Engineer: Which surface does this minibinder cover? Its target is a BLUF domain-containing protein from Caulobacteraceae.

Target sequence: MLYRVVFVSEMIGGANNTTQSLAEILGASERNNRRDEIGSAMLFHEGEAAQVIEGARADLDRLMSRLWKDPRHHNIRVLDDRPVMQRRMREPARLCALSDRQAADILRGRRLSDLSSAGLEKLLSCEHVRMAA

Starting binder: SVEKYINMSEEDLKEYLKGMSDKERFDELSILLAELQQGKYVDPEKFKVLQKVVRGLMEGMGKSEKDIEKTMKEIRKERKEVKEKQEKAKQ

Co-folded model of the target and the binder:
């Protein structure tokens, strides 16, 4: 059975940041998620990360356990975790980005952690939020 | 994108990146990495500029040379994978 989890976290951007760079996080995610047939998309904005992950229950549980132990992710909050009938996250670690204008129009001064799970899922699934020009 | 950086001297680039906040640097890094994933930096000259910009962003954030080299290794690996994916699609 396929599950989809939506969560937010704080990335280290403050004084305590001694961990790997964003590129290392993405590379590790690609390798691990490809191995485990997990689809994922992520978005970073103003020191926060929003992610949607999709896969088998056991594989997602192992991934979430690793994330909770990972010093690069702080204050992880699961907003939704449900069974789904259709895979929508087909890449192992898709990175989304918001231009300044997209962030202003979509977030309107809110942080990623202020959005609903439905809003985050839509943001991470929609090609309109792919790449800043 | 690295287009705005291509025409900067090294001195101007350093000053521009040094003037950013850490949040601005992190956000720019995420945009550049998303572009790398999309195959925008397979061209060797653009990739050279990308590497200079990423280094400058990380230096501005106070990252050690060790952290910077780990990041460059991941960036080169990702570019190689994207390049191979594009070459397969042409065959």
């Amino acid at each position: 059975m396929l599950y989809r989890v939506v969560f937010v976290s704080e990335m280290i951007g403050g004084a305590n940041n001694t961990t790997q760079s964003l590129a290392e996080i993405l590379g590790a995610s690609e390798r691990n998620n490809r191995r485990d047939e997990i689809g994922s998309a992520m978005l970073f904005h103003e020191g926060e990360a929003a992610q949607v992950i999709e896969g088998a229950r056991a594989d997602l549980d192992r991934l979430m356990s690793r994330l909770w132990k990972d010093p690069r992710h702080h204050n992880i909050r699961v907003l939704d975790d449900r069974p789904v009938m259709q895979r929508r996250m087909r890449e192992p670690a898709r990175l989304c980005a918001l231009s300044d204008r997209q962030a202003a129009d979509i977030l309107r001064g809110r942080r990623l952690s202020d959005l609903s799970s439905a809003g985050l899922e839509k943001l991470l699934s929609c090609e309109h939020v792919r790449m800043a020009a | 994108s690295v287009e705005k950086y291509i025409n900067m001297s090294e001195e101007d680039l350093k000053e521009y990146l040094k003037g950013m906040s850490d949040k601005e640097r992190f956000d720019e890094l995420s945009i550049l990495l998303a572009e790398l994933q999309q195959g925008k930096y397979v061209d060797p000259e653009k990739f050279k500029v990308l590497q200079k910009v990423v280094r400058g962003l990380m230096e501005g954030m106070g990252k050690s040379e060790k952290d910077i080299e780990k990041t460059m290794k991941e960036i080169r690996k990702e570019r190689k994978e994207v390049k191979e994916k594009q070459e397969k699609a042409k065959q």

Analyst: It covers one face of a helix and the neighboring strands and loops. The target's Leu22, Leu26, Phe44 and Leu95 form a hydrophobic patch there, with charged residues around the rim. The structures and binding effects discussed here may be plausible, but all are computed and none is measured.

Engineer: Each round edits the template, meaning the best design so far. What does D27K do to the starting binder?

Analyst: Asp27, on the binder's second helix, hydrogen-bonds to the backbone of target Glu46 but sits near its negative charge. Predicted binding is improved with lysine, which forms a salt bridge with target Asp100. Trading repulsion for attraction probably explains the gain, and D27K enters the template.

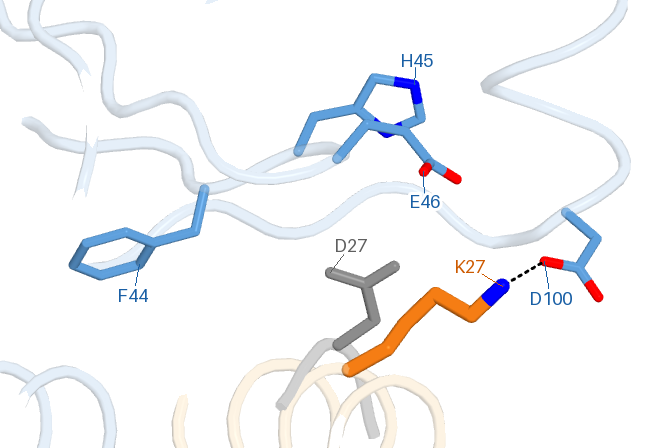
D27K is shown with the old side chain in gray, the new one in orange, and target residues including Glu46 and Asp100 in blue. Here and below, any dashes link polar atoms that lie close in one sampled model; the description keeps to bonds found in a majority of the models.

Engineer: What about Q37I, further along that helix?

Analyst: The binder's Gln37 lies against target Leu26, Arg94 and Leu95 and hydrogen-bonds to the backbone of Ala93 and Leu95. The variant is expected to be a much weaker binder. It has no reliable bound model, but isoleucine's inability to make those hydrogen bonds is a likely cause.

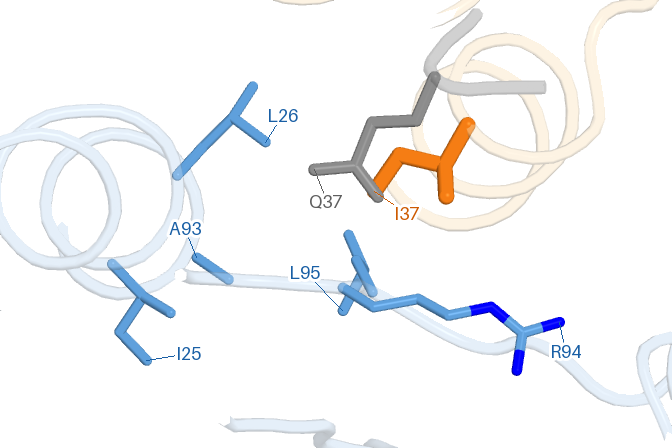
Q37I is shown with target Leu26, Ala93, Arg94 and Leu95.

Engineer: How does I31D+Q38E fare?

Analyst: Binder Ile31 rests on target Ala97, while binder Gln38 has no consistent partner. The pair is predicted to be very damaging, and the binder's placement becomes uncertain. Burying a carboxylate near target Ala97 could be costly, though the effects of the edits cannot be separated.

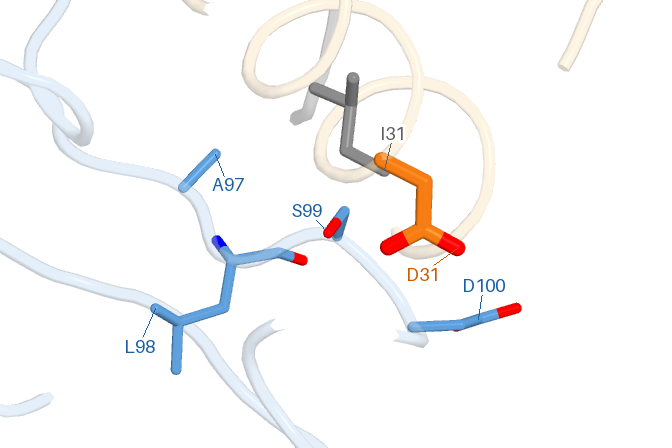
I31D appears beside target residues Ala97 through Asp100.

Engineer: And L29Y?

Analyst: Leu29, also on the binder's second helix, touches target Leu22. With tyrosine, the modelled interaction gets weaker, so leucine stays. The ring still meets Leu22, and the contacts alone do not explain the loss.

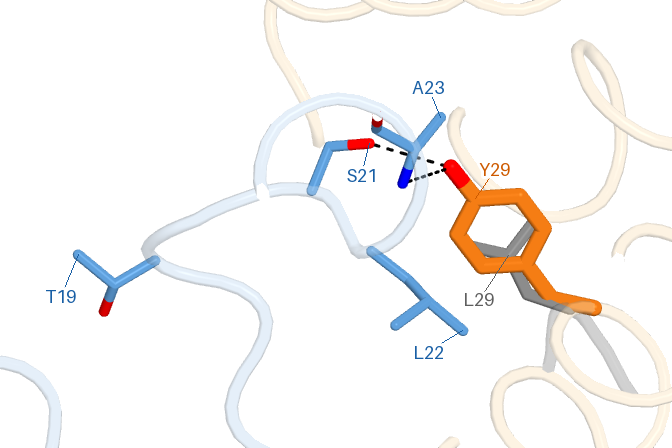
L29Y is drawn near target Thr19, Leu22 and Ala23.

Engineer: What happens with Q37R?

Analyst: This replaces the glutamine bonded to the backbone of target Ala93 and Leu95. Predicted binding is greatly reduced, and no trustworthy arrangement emerges. Arginine can donate hydrogen bonds, but it is longer, charged and lacks the amide's acceptor oxygen, so it probably matches that backbone poorly.

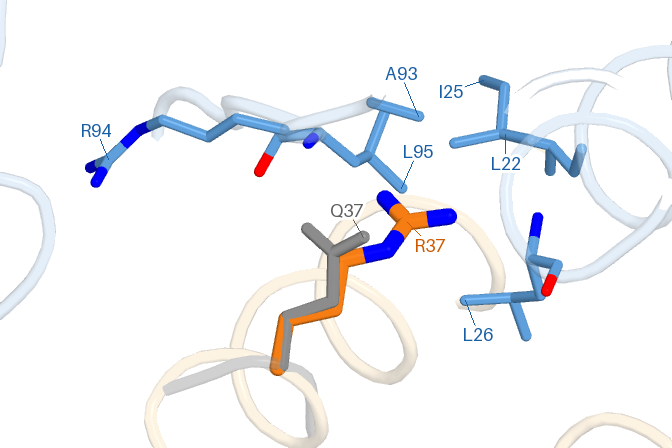
The Q37R variant is laid onto the earlier design's pose, near target Leu26, Ala93 and Leu95.

Engineer: The next round combines S30M+A34F. Where do those sit?

Analyst: Both are on the binder's second helix. Ser30 grazes target Leu22, Leu95 and Ala97, and binder Ala34 sits against Leu95. The variant is predicted to bind far more weakly, with no dependable picture of the complex. Bulky replacements may hold the helix off the target, though either edit could be responsible.

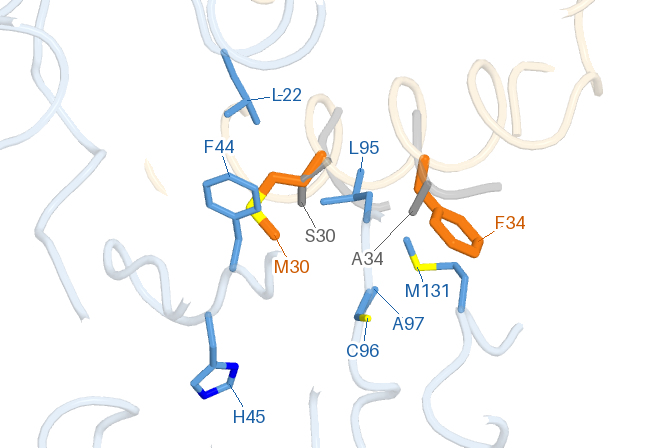
S30M+A34F is shown with target Leu22, Phe44, Leu95 and Ala97.

Engineer: How about Q37Y?

Analyst: Binder Gln37 supplies backbone hydrogen bonds along with contact to target Leu26. The modelled interaction gets much weaker with tyrosine. Its contacts cannot be assigned with confidence, but a rigid ring presumably cannot put its hydroxyl where the amide sits.

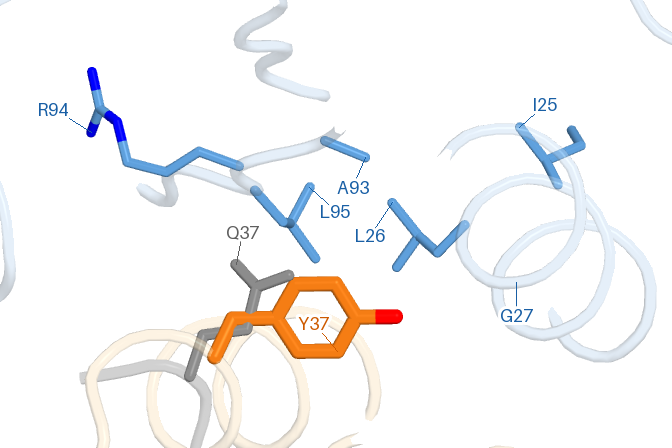
Q37Y is drawn among target Ile25, Leu26, Ala93 and Leu95.

Engineer: And A34I+Q37M?

Analyst: Both original residues touch target Leu95, the glutamine also bonding to its backbone. Predicted binding is sharply reduced, leaving the bound geometry unresolved. Methionine has roughly glutamine's reach without its polar end, and isoleucine may crowd the strand, but neither effect is isolated. The template still carries only D27K.

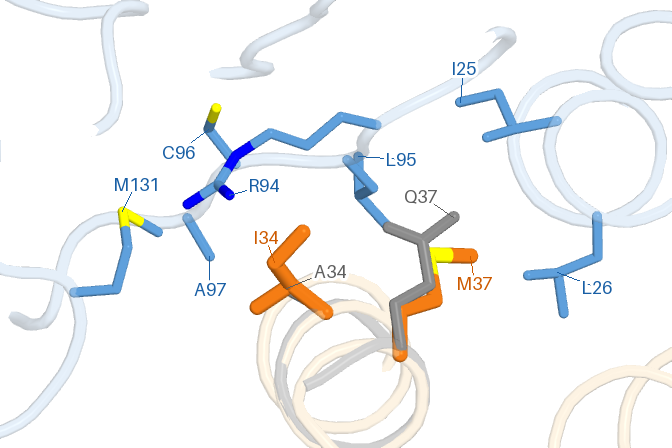
The A34I+Q37M variant is laid onto the earlier design's pose, beside target Leu26, Arg94 and Leu95.

Engineer: What comes of K27H+T71M?

Analyst: Binder Lys27 has its salt bridge to target Asp100, and Thr71, on the binder's fourth helix, only brushes target Ala23. This variant is expected to be a stronger binder, and it becomes the template. His27 hydrogen-bonds to Asp100, while Met71 lies against target Leu22 and Ala23. Elsewhere, binder Lys63 gains a hydrogen bond to target Thr19, and binder Glu74 loses its salt bridge to target Arg31. Fuller coverage of the hydrophobic patch is a plausible reason, but the credit belongs to the pair.

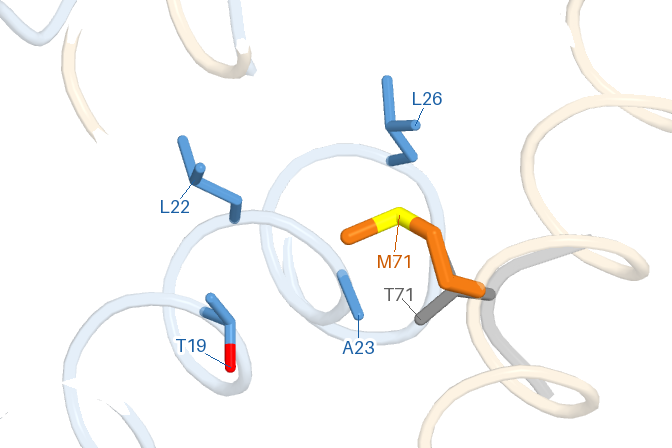
T71M is shown with target Thr19, Leu22, Ala23 and Leu26.

Engineer: What does E74L do?

Analyst: Glu74, about a turn further along the binder's fourth helix, now leans on target Leu26. The leucine variant is predicted to bind more tightly and is carried forward. Leu74 contacts both Ala23 and Leu26 of the target, a nonpolar surface that likely suits it better than a carboxylate with no salt bridge.

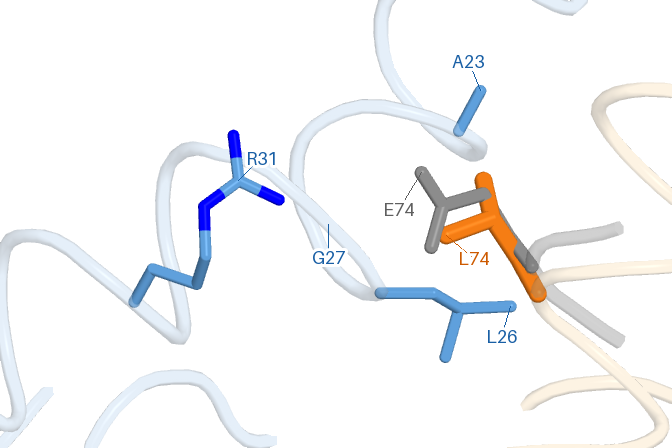
E74L appears with target Ala23, Leu26, Gly27 and Arg31.

Engineer: And S30M by itself?

Analyst: In this template, binder Ser30 makes only glancing contact with target Leu22, Phe44, Leu95 and Ala97. The edit is predicted to be severely damaging. Methionine does press against Leu22, Phe44 and Leu95, but the binder's Leu33, Gln37 and Glu78 all lose touch with target Leu26. Despite other new contacts, including more with target Leu95, the extra bulk seems to lever the binder off part of the patch.

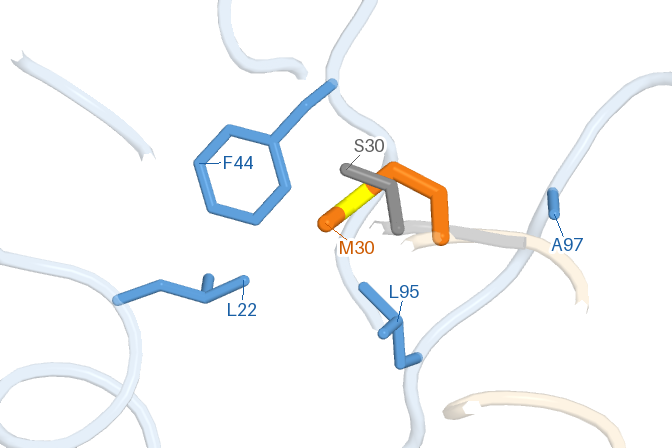
S30M is drawn among target Leu22, Phe44, Leu95 and Ala97.

Engineer: How does K63Q compare with the template?

Analyst: Lys63 lies in a binder loop, against target Thr19. Predicted binding is essentially unchanged. Glutamine keeps that contact and hydrogen-bonds to Thr19, but a bond at the rim may offer little over one to water. The template keeps lysine.

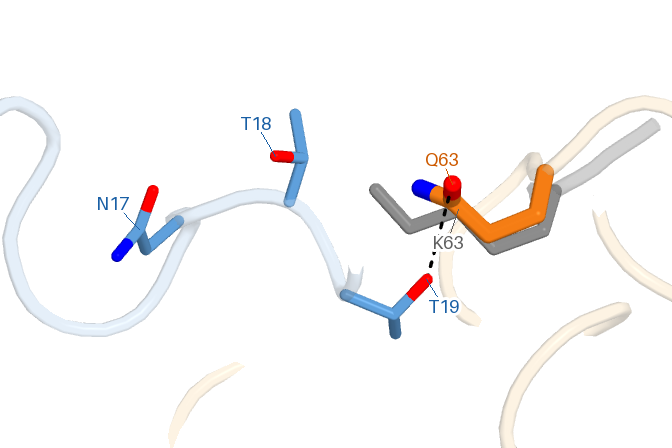
K63Q is shown beside target Asn17, Thr18 and Thr19.

Engineer: What about F26Y?

Analyst: Phe26, on the binder's second helix, nestles against target Thr18, Leu22 and Phe44. With tyrosine, the design is expected to be a far weaker binder. The ring keeps the same partners, so the contacts give no explanation. One possibility is that the added hydroxyl sheds water without finding a hydrogen bond in return.

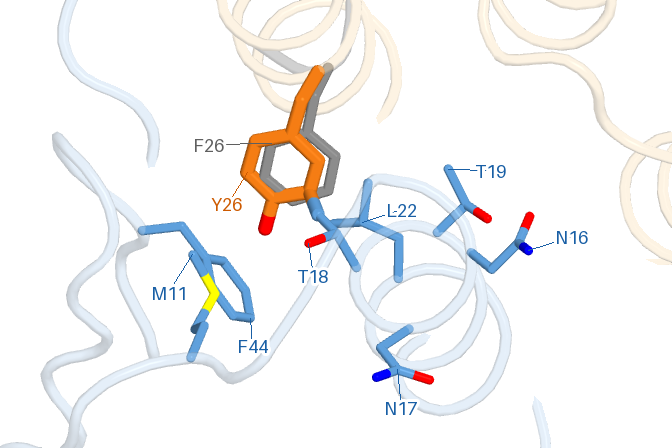
F26Y appears with target residues including Thr18, Leu22 and Phe44.

Engineer: What is the prediction for L33K+E78D?

Analyst: Binder Leu33 spans target Leu22 and Leu26, and Glu78, on the binder's fourth helix, also reaches Leu26. The modelled interaction gets far weaker, with no convincing placement of the binder. A charge in the middle of the hydrophobic patch is the natural suspect, although the shorter aspartate may contribute.

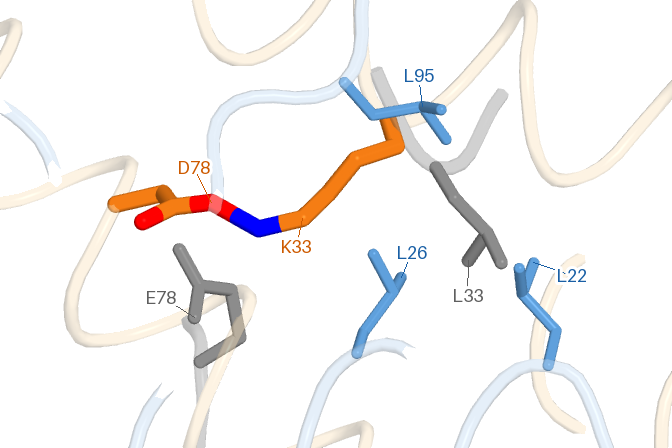
L33K+E78D is shown with target Leu22, Leu26 and Leu95.

Engineer: And Q37Y+L74Y?

Analyst: Binder Gln37 still bonds to the backbone of target Ala93 and Leu95, while binder Leu74 covers target Ala23 and Leu26. Predicted binding is greatly reduced, and the complex is too uncertain to describe. Q37Y alone has a similar effect on an earlier template and may account for this, so the round says little about L74Y.

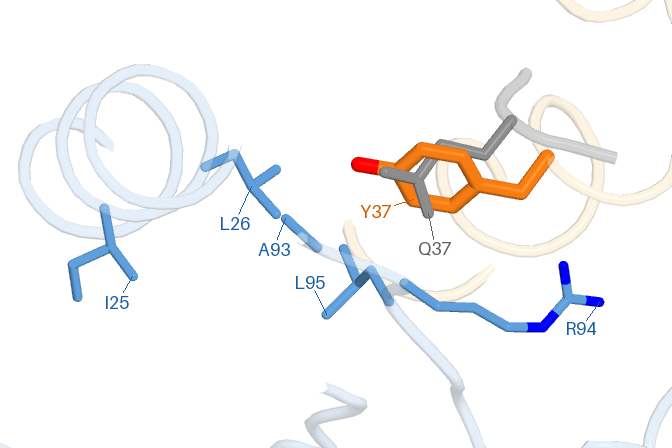
Q37Y is drawn near target Leu26, Ala93, Arg94 and Leu95.

Engineer: What happens with K63D?

Analyst: This reverses the charge of the loop lysine touching target Thr19. It is predicted to be tolerated, with no clear gain, and the template stays as it is. Like glutamine, aspartate contacts Thr19 and hydrogen-bonds to it. Positive, neutral and negative side chains all fare alike, suggesting that charge matters little here.

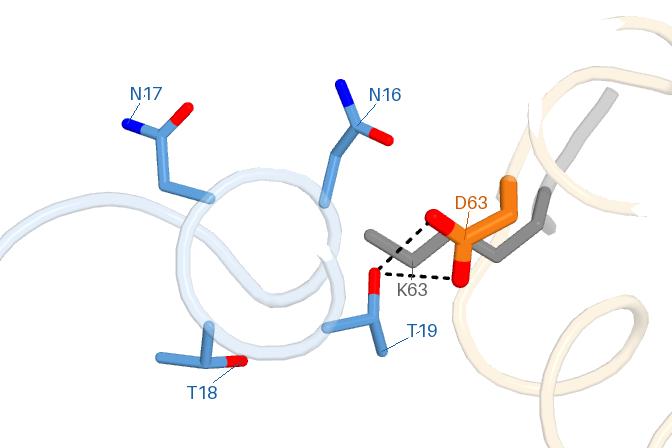
K63D appears beside target residues Asn16 through Thr19.

Engineer: How does L29I fare?

Analyst: Binder Leu29 rests on target Leu22, and the isoleucine variant is predicted to bind more weakly. Ile29 only skims target Thr19 and Leu22. New contacts appear elsewhere, including a hydrogen bond from binder Asp22 to target Asn16, but the binder's Leu33, Gln37 and Glu78 come away from target Leu26. Since tyrosine also falls short here, leucine's particular shape probably matters.

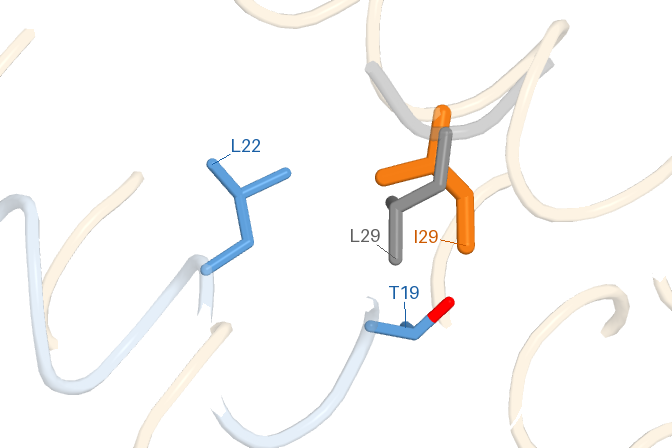
L29I is shown with target Thr19 and Leu22.

Engineer: Which design ranks highest overall?

Analyst: The one carrying D27H+T71M+E74L relative to the start, and it is expected to be a much stronger binder than the starting design.

Its sequence is: SVEKYINMSEEDLKEYLKGMSDKERFHELSILLAELQQGKYVDPEKFKVLQKVVRGLMEGMGKSEKDIEKMMKLIRKERKEVKEKQEKAKQ

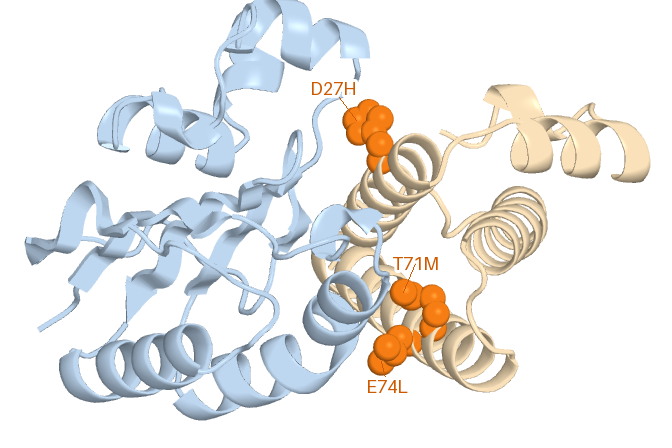
The whole final complex is shown with the target in pale blue, the binder in pale orange, and the side chains that differ from the start as orange spheres.

Engineer: So what does this target want from a binder?

Analyst: The predictions favor a closely fitted nonpolar face over the target's Leu22, Ala23, Leu26, Phe44, Leu95 and Ala97. The binder's second helix supplies Phe26, Leu29, Ile31, Leu33 and Ala34, and its fourth extends that face with Met71 and Leu74. They also favor glutamine at binder position 37, where the amide meets the target backbone, and a small residue such as serine at 30. Binder position 27 is best served by a side chain that can pair with target Asp100, such as lysine or histidine, while 63 accepts varied polar residues.

They disfavor an acid at binder position 27, added bulk at 30 and every replacement tried at 37. Charge at 31 or 33 and bulk at 34 also look risky, though that evidence comes only from paired edits. Even conservative edits, such as F26Y and L29I, are predicted to weaken binding, so the shape of each side chain on this face appears to matter along with its hydrophobicity.